# Greasy ridge, charged rim: designing a minibinder for SecB

How does a small protein hold on to a surface that is oily in the middle and charged around the edges? Protein-export protein SecB from Thalassospira, a member of a bacterial chaperone family that keeps proteins unfolded for export, poses that problem here. A binder needs nonpolar side chains to cover the oily part, yet every charge it places near the rim can meet either a partner or a rival.

The effects below, structures and outcomes alike, come from computer prediction, not from measurement, and real binding may differ.

Target, SecB: MADENTTGAEGAAEQQQQPAANPITIHTQYIKDLSFENPNAPESVALQQQPKINIDVDVEARTTQDQKLHEVTIKINVKADVADKVAFIAELQYGAVVTLNVSDEHRLPVLMIEVPRLLFPYVRKIIADLTADGGFPPLMMQQIDFADLFRKKFAKKMEGQPAGNA

Starting minibinder, 63 residues: MERRLKELREEVKRRVRPDMSREELVELAEELYEEFSDVEELDVEMAIMDILAQKKGEGWLIN

Predicted starting complex, target first:
């Protein structure tokens, strides 16, 4: 037997630290708001031209009055234009109620990055189904870097964006 | 790193006021990026926004 014993000291440093059991518990998920507008139907549906798609994404988090629950909301706004005319507008606010088992310094990063990452597949499916039901090719949203999203929104807030977003 | 994030959070608590102007917040962020250069800028930004929201606090209603 040529195997070397692993030392206990390396075991402490090299063992995969198990994450805390259930650092995120998602209790419920729901559509808070959903709208689809196709103001130039039926002509817009027959178009074969490639639309210009503009997608705005936002994430908000709130703490409930019982101080134990958080609501994370992903807000999606899609506008598709063809030749400077609206093809469609889609809006979604998708929420979830969660509890966290993490230290204070990690709570906002988890709420603004990790939880939205977990919710996003549902948002992607809803938007795809909505646009398909609207008579357009399904819009398959690309993966979102929620950390980068937060950084960009922070930067815009510091550049003097109107208080209406605050 | 956990220790540095806690130190950052305590420093943000000391410096952030709920009525700070945008210009004051920019200045604070720039100072903290420098003072906590061993911490990611995202973590500085998160700490500022978390503490600011806490100090503005009251009025979060879900139910």

On the target, L108, P109, I113, F150, F154 and M158 supply much of the nonpolar surface. Around them lie acidic D104 and E105 and basic R107, R151, K153 and K157. A nearby strand, including A61, R62 and T63, offers backbone as well as side chains.

The starting binder meets this site with three helices and a C-terminal tail. Helix 1 runs by the acidic residues, helix 2 reaches M158, helix 3 covers the nonpolar center, and the tail lies near the strand. Each mutant below is compared with the parent sequence, meaning the best design so far.

## 1. M46G

Here is the call for M46G: predicted binding is sharply down. In the parent sequence, M46 sits on helix 3 and nestles among the target's L108, P109, I113 and F150. Glycine has no side chain to fill that space, which probably explains much of the loss. The model finds no placement of this mutant that it trusts, so there are no new contacts to read. The parent sequence stays.

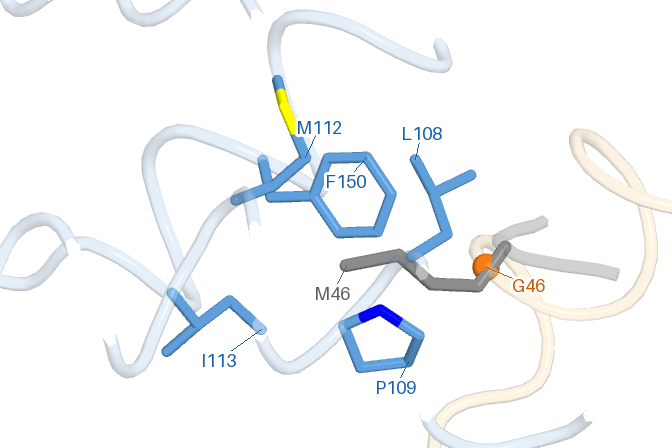
M46G in close-up, with the old side chain in gray, the new residue in orange and target residues including L108, P109, I113 and F150 in blue. Dashes in these pictures mark polar contacts in a single prediction; the description keeps to bonds found in a majority of the models.

## 2. D50Q

D50Q is likely, relative to the parent sequence, strongly detrimental to binding the target. D50 lies one helical turn beyond M46 and rests against the target's L108. Glutamine is longer and lacks the negative charge, and either change could matter. Still, one contact with a leucine does not explain so large a predicted drop, and the mutant has no reliable pose to consult. The parent sequence is kept.

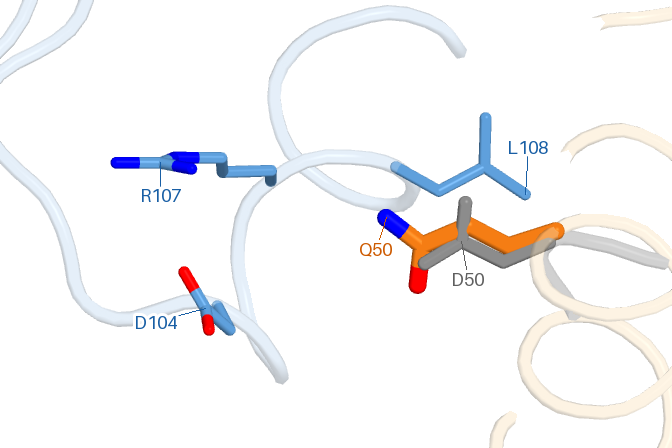
D50Q laid onto the earlier design's pose, with target residues D104, R107 and L108.

## 3. L61K

Tried L61K; binding to the target holds steady, per model. L61 is in the binder's C-terminal tail, where it only grazes the target's R62. The new lysine lies against the target's E60 instead. Opposite charges suit each other there, but the model shows no salt bridge, and one modest contact has replaced another. The substitution is not carried forward.

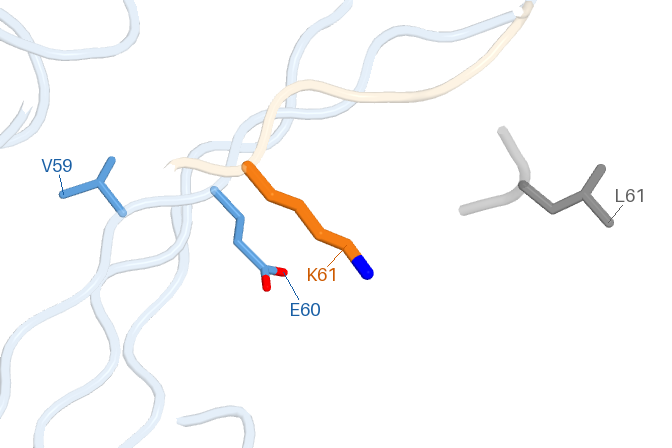
L61K in its new pose with the old binder laid over it, beside target residues V59 and E60.

## 4. M46A

Here is the call for M46A: predicted binding is down, though less severely than with glycine at the same position. A46 still touches the target's P109 and F150 but no longer reaches L108 or I113. Neighbors partly compensate: the binder's L42 picks up P109 and I113, and W60 meets H70, while M49 loses F150. Alanine is probably too short to fill the space methionine occupied. The parent sequence stays.

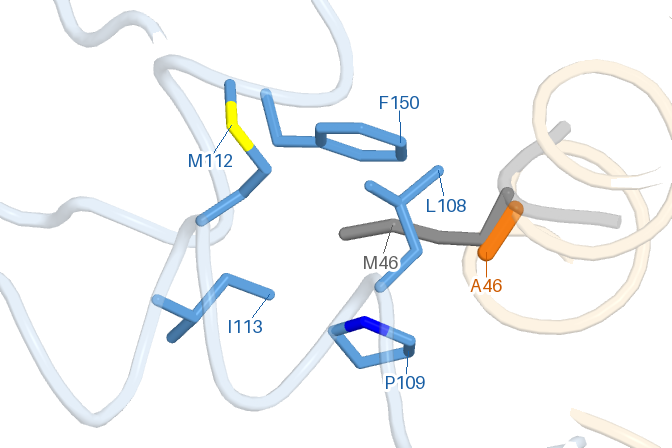
M46A in close-up, with target residues including L108, P109, I113 and F150.

## 5. R22Q, E45Y, I62V

R22Q, E45Y and I62V together are likely, relative to the parent sequence, strongly detrimental to binding the target. R22 on helix 2 lies along the target's M158, E159 and G160. E45 on helix 3 forms a salt bridge with R151 and also touches F154, whereas I62 in the tail has no lasting target contact. Tyrosine cannot replace glutamate's negative charge, but this mutant has no dependable pose and cannot show which substitution did the damage. None is kept.

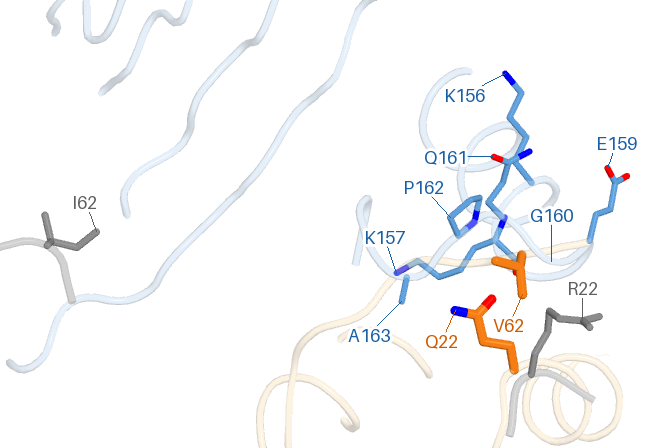
R22Q and I62V laid onto the earlier design's pose, near target residues including K157, E159 and G160.

## 6. E45P

Tried E45P; binding to the target drops sharply, per model. This substitution stands alone, so the predicted loss belongs to position 45. The parent's E45 pairs with the target's R151 and touches F154; proline gives up the charge. Proline also tends to disrupt helices, so the mutant cannot separate a lost salt bridge from a disturbed helix 3. The model settles on no clear pose, and E45 remains.

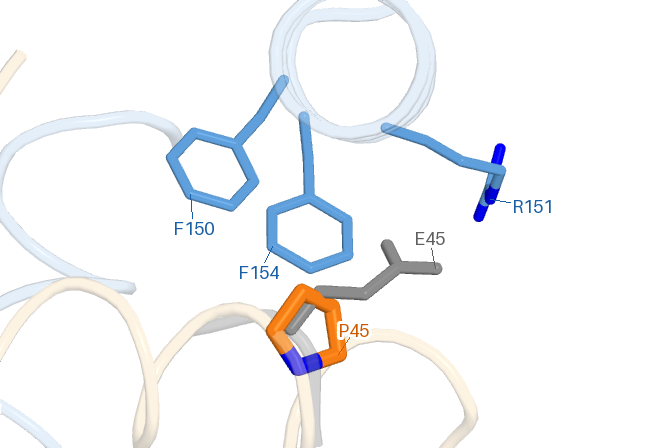
E45P in close-up, with target residues F150, R151 and F154.

## 7. L5T

Here is the call for L5T: predicted binding is sharply down. L5 is on helix 1, against the target's E105, and T5 keeps that contact. The visible losses are next door: the binder's E2 no longer hydrogen-bonds to H106, and R9 no longer touches D104. Threonine is smaller and more polar than leucine, which may unsettle this end of the interface, but the contacts only partly account for the size of the drop. L5 stays.

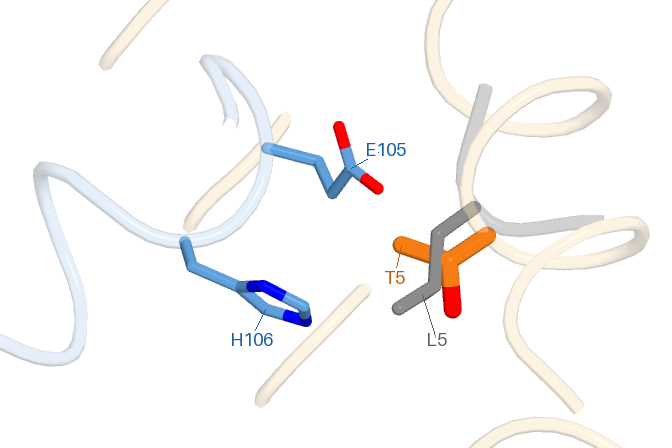
L5T in close-up, with target residues E105 and H106.

## 8. E2L, E45Y, M46R

E2L, E45Y and M46R together are likely, relative to the parent sequence, strongly detrimental to binding the target. The parent's E2 hydrogen-bonds to the target's H106 despite sitting near like-charged E105, E45 pairs with R151, and M46 fills the nonpolar center. The trio removes two negative charges and puts a positive one among oily residues, a poor chemical match. With no trusted pose, the blame cannot be divided. The parent sequence is unchanged.

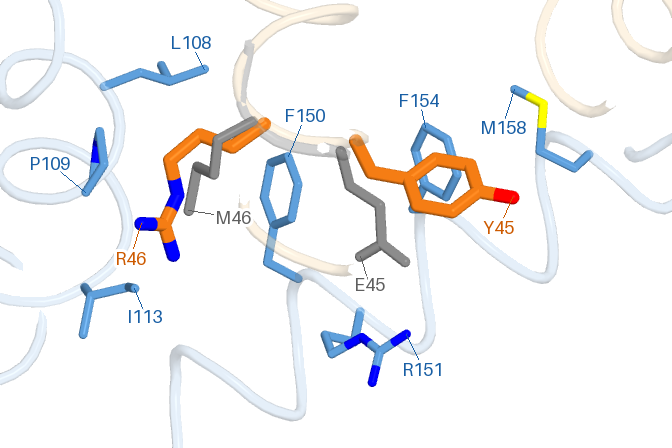
E45Y and M46R laid onto the earlier design's pose, with target residues including L108, F150, R151 and F154.

## 9. E2H, K6N, D50W

Tried E2H, K6N and D50W; binding to the target drops sharply, per model. On helix 1, the parent's E2 bonds to the target's H106 and K6 lies along E105; on helix 3, D50 touches L108. The mutant loses charge at both K6 and D50, and tryptophan is far bulkier than aspartate. Any of these may contribute, but there is no confident placement to sort them out. The parent sequence goes on unaltered.

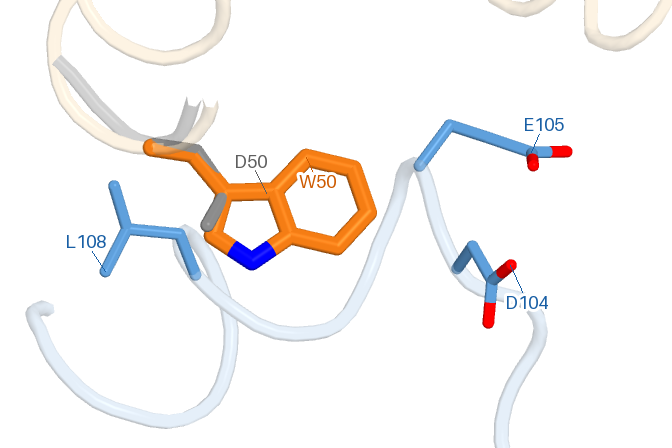
D50W laid onto the earlier design's pose, with target residues D104, E105 and L108.

## 10. R9F

Here is the call for R9F: predicted binding is up. R9 sits on helix 1 against the target's D104 and E105, and F9 touches the same two residues. Arginine looks the natural choice beside two acids, yet the model shows no salt bridge there. Phenylalanine's broad aromatic ring may simply pack better, though the unchanged contact list does not demonstrate it. R9F is carried forward, and the mutant becomes the new parent sequence.

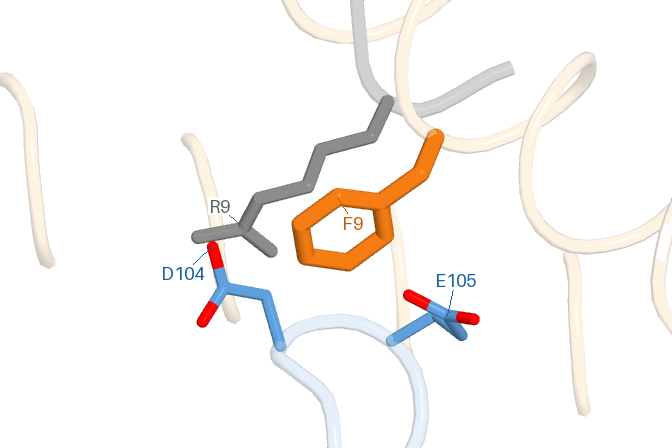
R9F in close-up, with target residues D104 and E105.

## 11. L42I, G59L, W60N

L42I, G59L and W60N together are likely, relative to the parent sequence, beneficial for binding the target. On helix 3, I42 keeps L42's contacts with the target's A147, F150 and R151. In the tail, L59 gains a backbone-to-backbone hydrogen bond with T63 and covers Q65, where G59 had barely reached T63. N60 trades W60's contact with T63 for a hydrogen bond to R62. The binder's L61 also gains A61 and L108, while M49 loses F150.

The better-anchored tail is a plausible reason for the gain, but no single substitution can claim it. All three are carried forward in the new parent sequence.

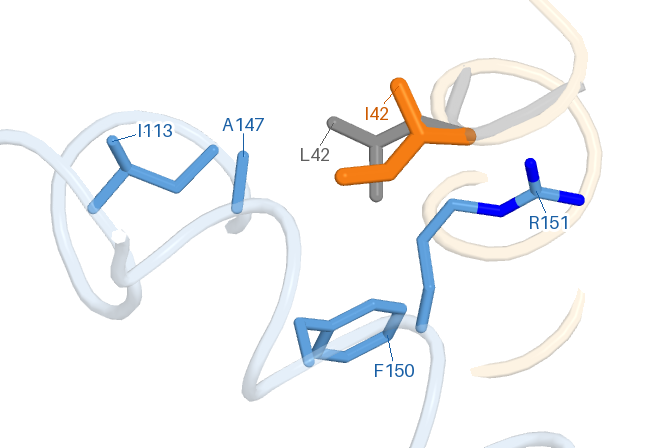
L42I in close-up, with target residues I113, A147, F150 and R151.

## 12. K6R

Tried K6R; binding to the target holds steady, per model. K6 on helix 1 lies against the target's E105, while R6 makes only a faint contact with it. Both side chains are positively charged, so the electrostatic match to an acidic residue is broadly preserved, which may be why little changes. K6 stays in the parent sequence.

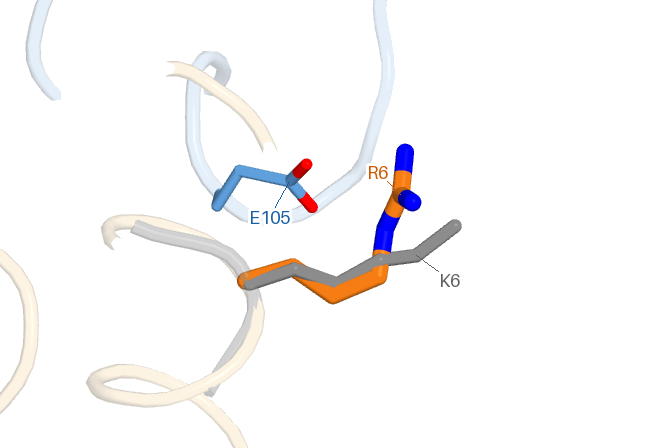
K6R in close-up, with target residue E105.

## 13. E41R, I42K, L59N

Here is the call for E41R, I42K and L59N: predicted binding is down. On helix 3, the parent's E41 forms a salt bridge with the target's R151; R41 sets like charge against it. K42 keeps A147 and R151, gains I113 and loses F150. N59 retains the backbone bond to T63 but not the contact with Q65, and the binder's N60 loses its hydrogen bond to R62. Adding two positive charges near R151 is a likely cost, though the three substitutions are not separated. None is kept.

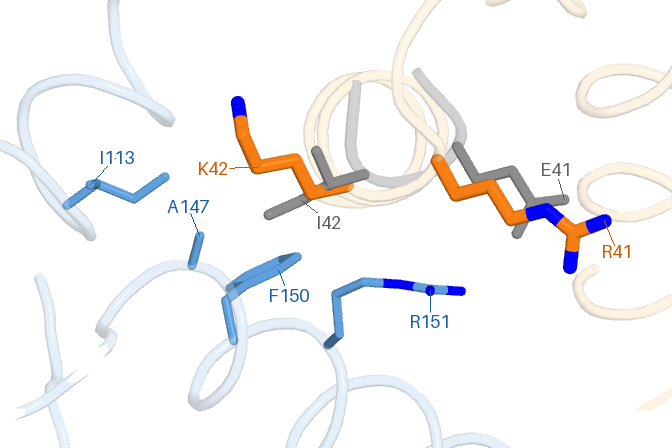
E41R and I42K in close-up, with target residues I113, A147, F150 and R151.

## 14. R22Q

R22Q is likely, relative to the parent sequence, neutral for binding the target. On helix 2, both R22 and Q22 rest against the target's M158 and G160, and the binder's M49 regains F150. The arginine makes no salt bridge here, so its charge is probably dispensable. The parent sequence keeps R22.

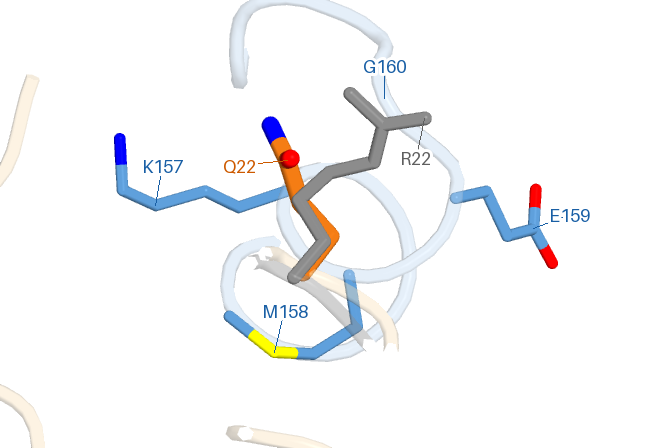
R22Q in close-up, with target residues K157, M158, E159 and G160.

## 15. L5A, E45L, Q54S

Tried L5A, E45L and Q54S; binding to the target drops sharply, per model. In the parent sequence, L5 lightly touches the target's E105 and H106, E45 pairs with R151 and meets F154, and Q54 near the end of helix 3 skims Q67 and R107. Leucine at 45 is nonpolar and cannot keep the salt bridge, a likely part of the loss. The mutant has no reliable pose, however, and the shares stay unknown. The parent sequence holds.

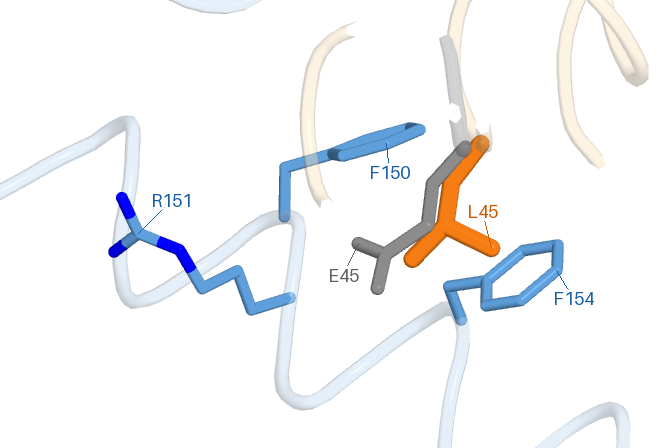
E45L in close-up, with target residues F150, R151 and F154.

## 16. Q54Y

Here is the call for Q54Y: predicted binding is flat. Q54 makes only glancing contact with the target's Q67 and R107; Y54 keeps the first and loses the second. Elsewhere, the binder's M49 gains F150. A side chain that contributes so little probably leaves little to lose. The substitution is not carried forward.

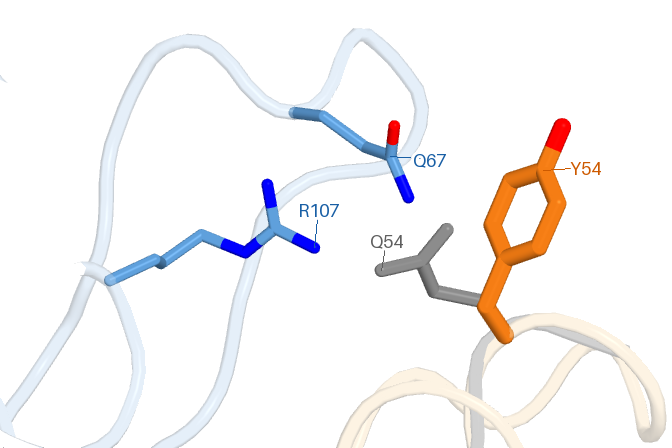
Q54Y in close-up, with target residues Q67 and R107.

## 17. F9A, V26A, M46V

F9A, V26A and M46V together are likely, relative to the parent sequence, strongly detrimental to binding the target. A9 loses the contacts F9 made with the target's D104 and E105. A26 on helix 2 still touches M158, while V46 keeps L108, P109 and F150 but gives up I113. The binder's N60 also lets go of R62. New contacts from A29 and I48 to F154 do not rescue the mutant. Trimming three nonpolar side chains at once probably costs packing, in unknown proportions. All three reversions to smaller residues are dropped.

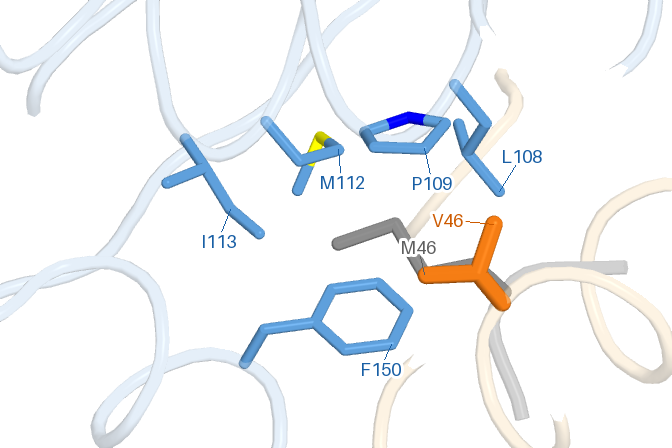
M46V in close-up, with target residues including L108, P109, I113 and F150.

## 18. V26T, Q54R, N60K

Tried V26T, Q54R and N60K; binding to the target holds steady, per model. T26 loosens its hold on the target's M158. R54 gains a salt bridge with D104 but sits near like-charged R107. K60 gives up R62 for a salt bridge with E60. The binder's L59 and L61 also add contacts with T63 and R107. Gains and losses may offset one another, though the mutant cannot show how. The parent sequence remains.

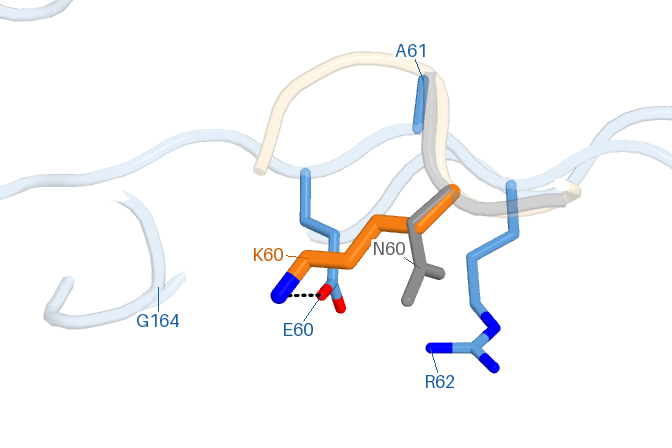
N60K in close-up, with target residues E60, A61, R62 and G164.

## 19. Y33Q, M46W, L61Y

Here is the call for Y33Q, M46W and L61Y: predicted binding is sharply down. Y33 on helix 2 only brushes the target's R151 and F154. M46 fills the nonpolar center, and L61 touches A61, T63 and L108 while its backbone bonds to that of A61. Tryptophan may be too bulky for methionine's place, but no trusted pose exists to test this or to separate the three. The parent sequence stands.

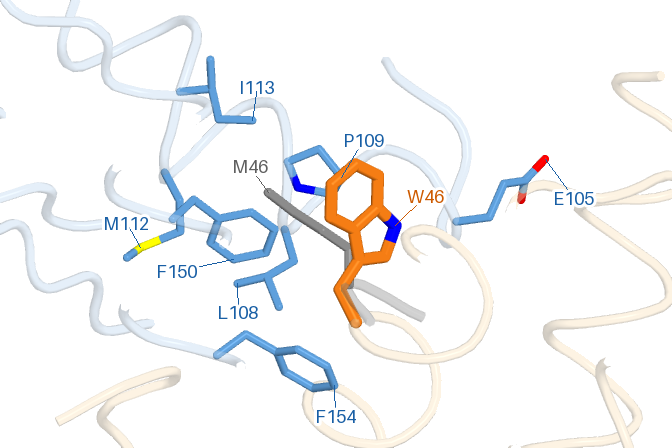
M46W in close-up, with target residues including L108, P109, I113, F150 and F154.

## What this target wants from a binder

The best design overall is the mutant that added L42I, G59L and W60N to R9F. It is predicted to bind far better than the starting design.

Final minibinder: MERRLKELFEEVKRRVRPDMSREELVELAEELYEEFSDVEEIDVEMAIMDILAQKKGELNLIN

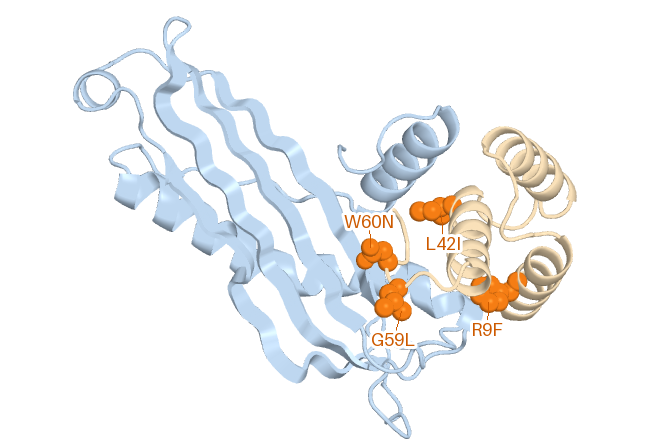
The whole final complex, with the target in pale blue, the binder in pale orange and the side chains that differ from the start as orange spheres.

The predictions favor a medium-sized, flexible nonpolar side chain at the center of helix 3. Methionine at 46 outperforms glycine and alanine in single tests, and mutants carrying valine, arginine or tryptophan there also fare badly, though alongside other substitutions.

Beside the target's R151, they favor negative charge. E45 is the clearer case: proline fails alone, and tyrosine and leucine appear only in failing combinations. E41 has weaker support, from one combined mutant. D50 also seems worth keeping, although its contacts do not say why.

On helix 1, the predictions favor phenylalanine at 9 over arginine, even next to acidic D104 and E105. They also favor leucine at 5 over threonine. In the tail, L59, N60 and L61 together offer backbone bonding and nonpolar cover along the target's strand, but their separate values are unresolved.

Positions 6, 22 and 54 look more forgiving: K6R, R22Q and Q54Y each leave predicted binding about level. What the predictions advise against is shrinking the central methionine, giving up E45's charge opposite R151, or assuming that a charged residue near an opposite charge must be the best choice.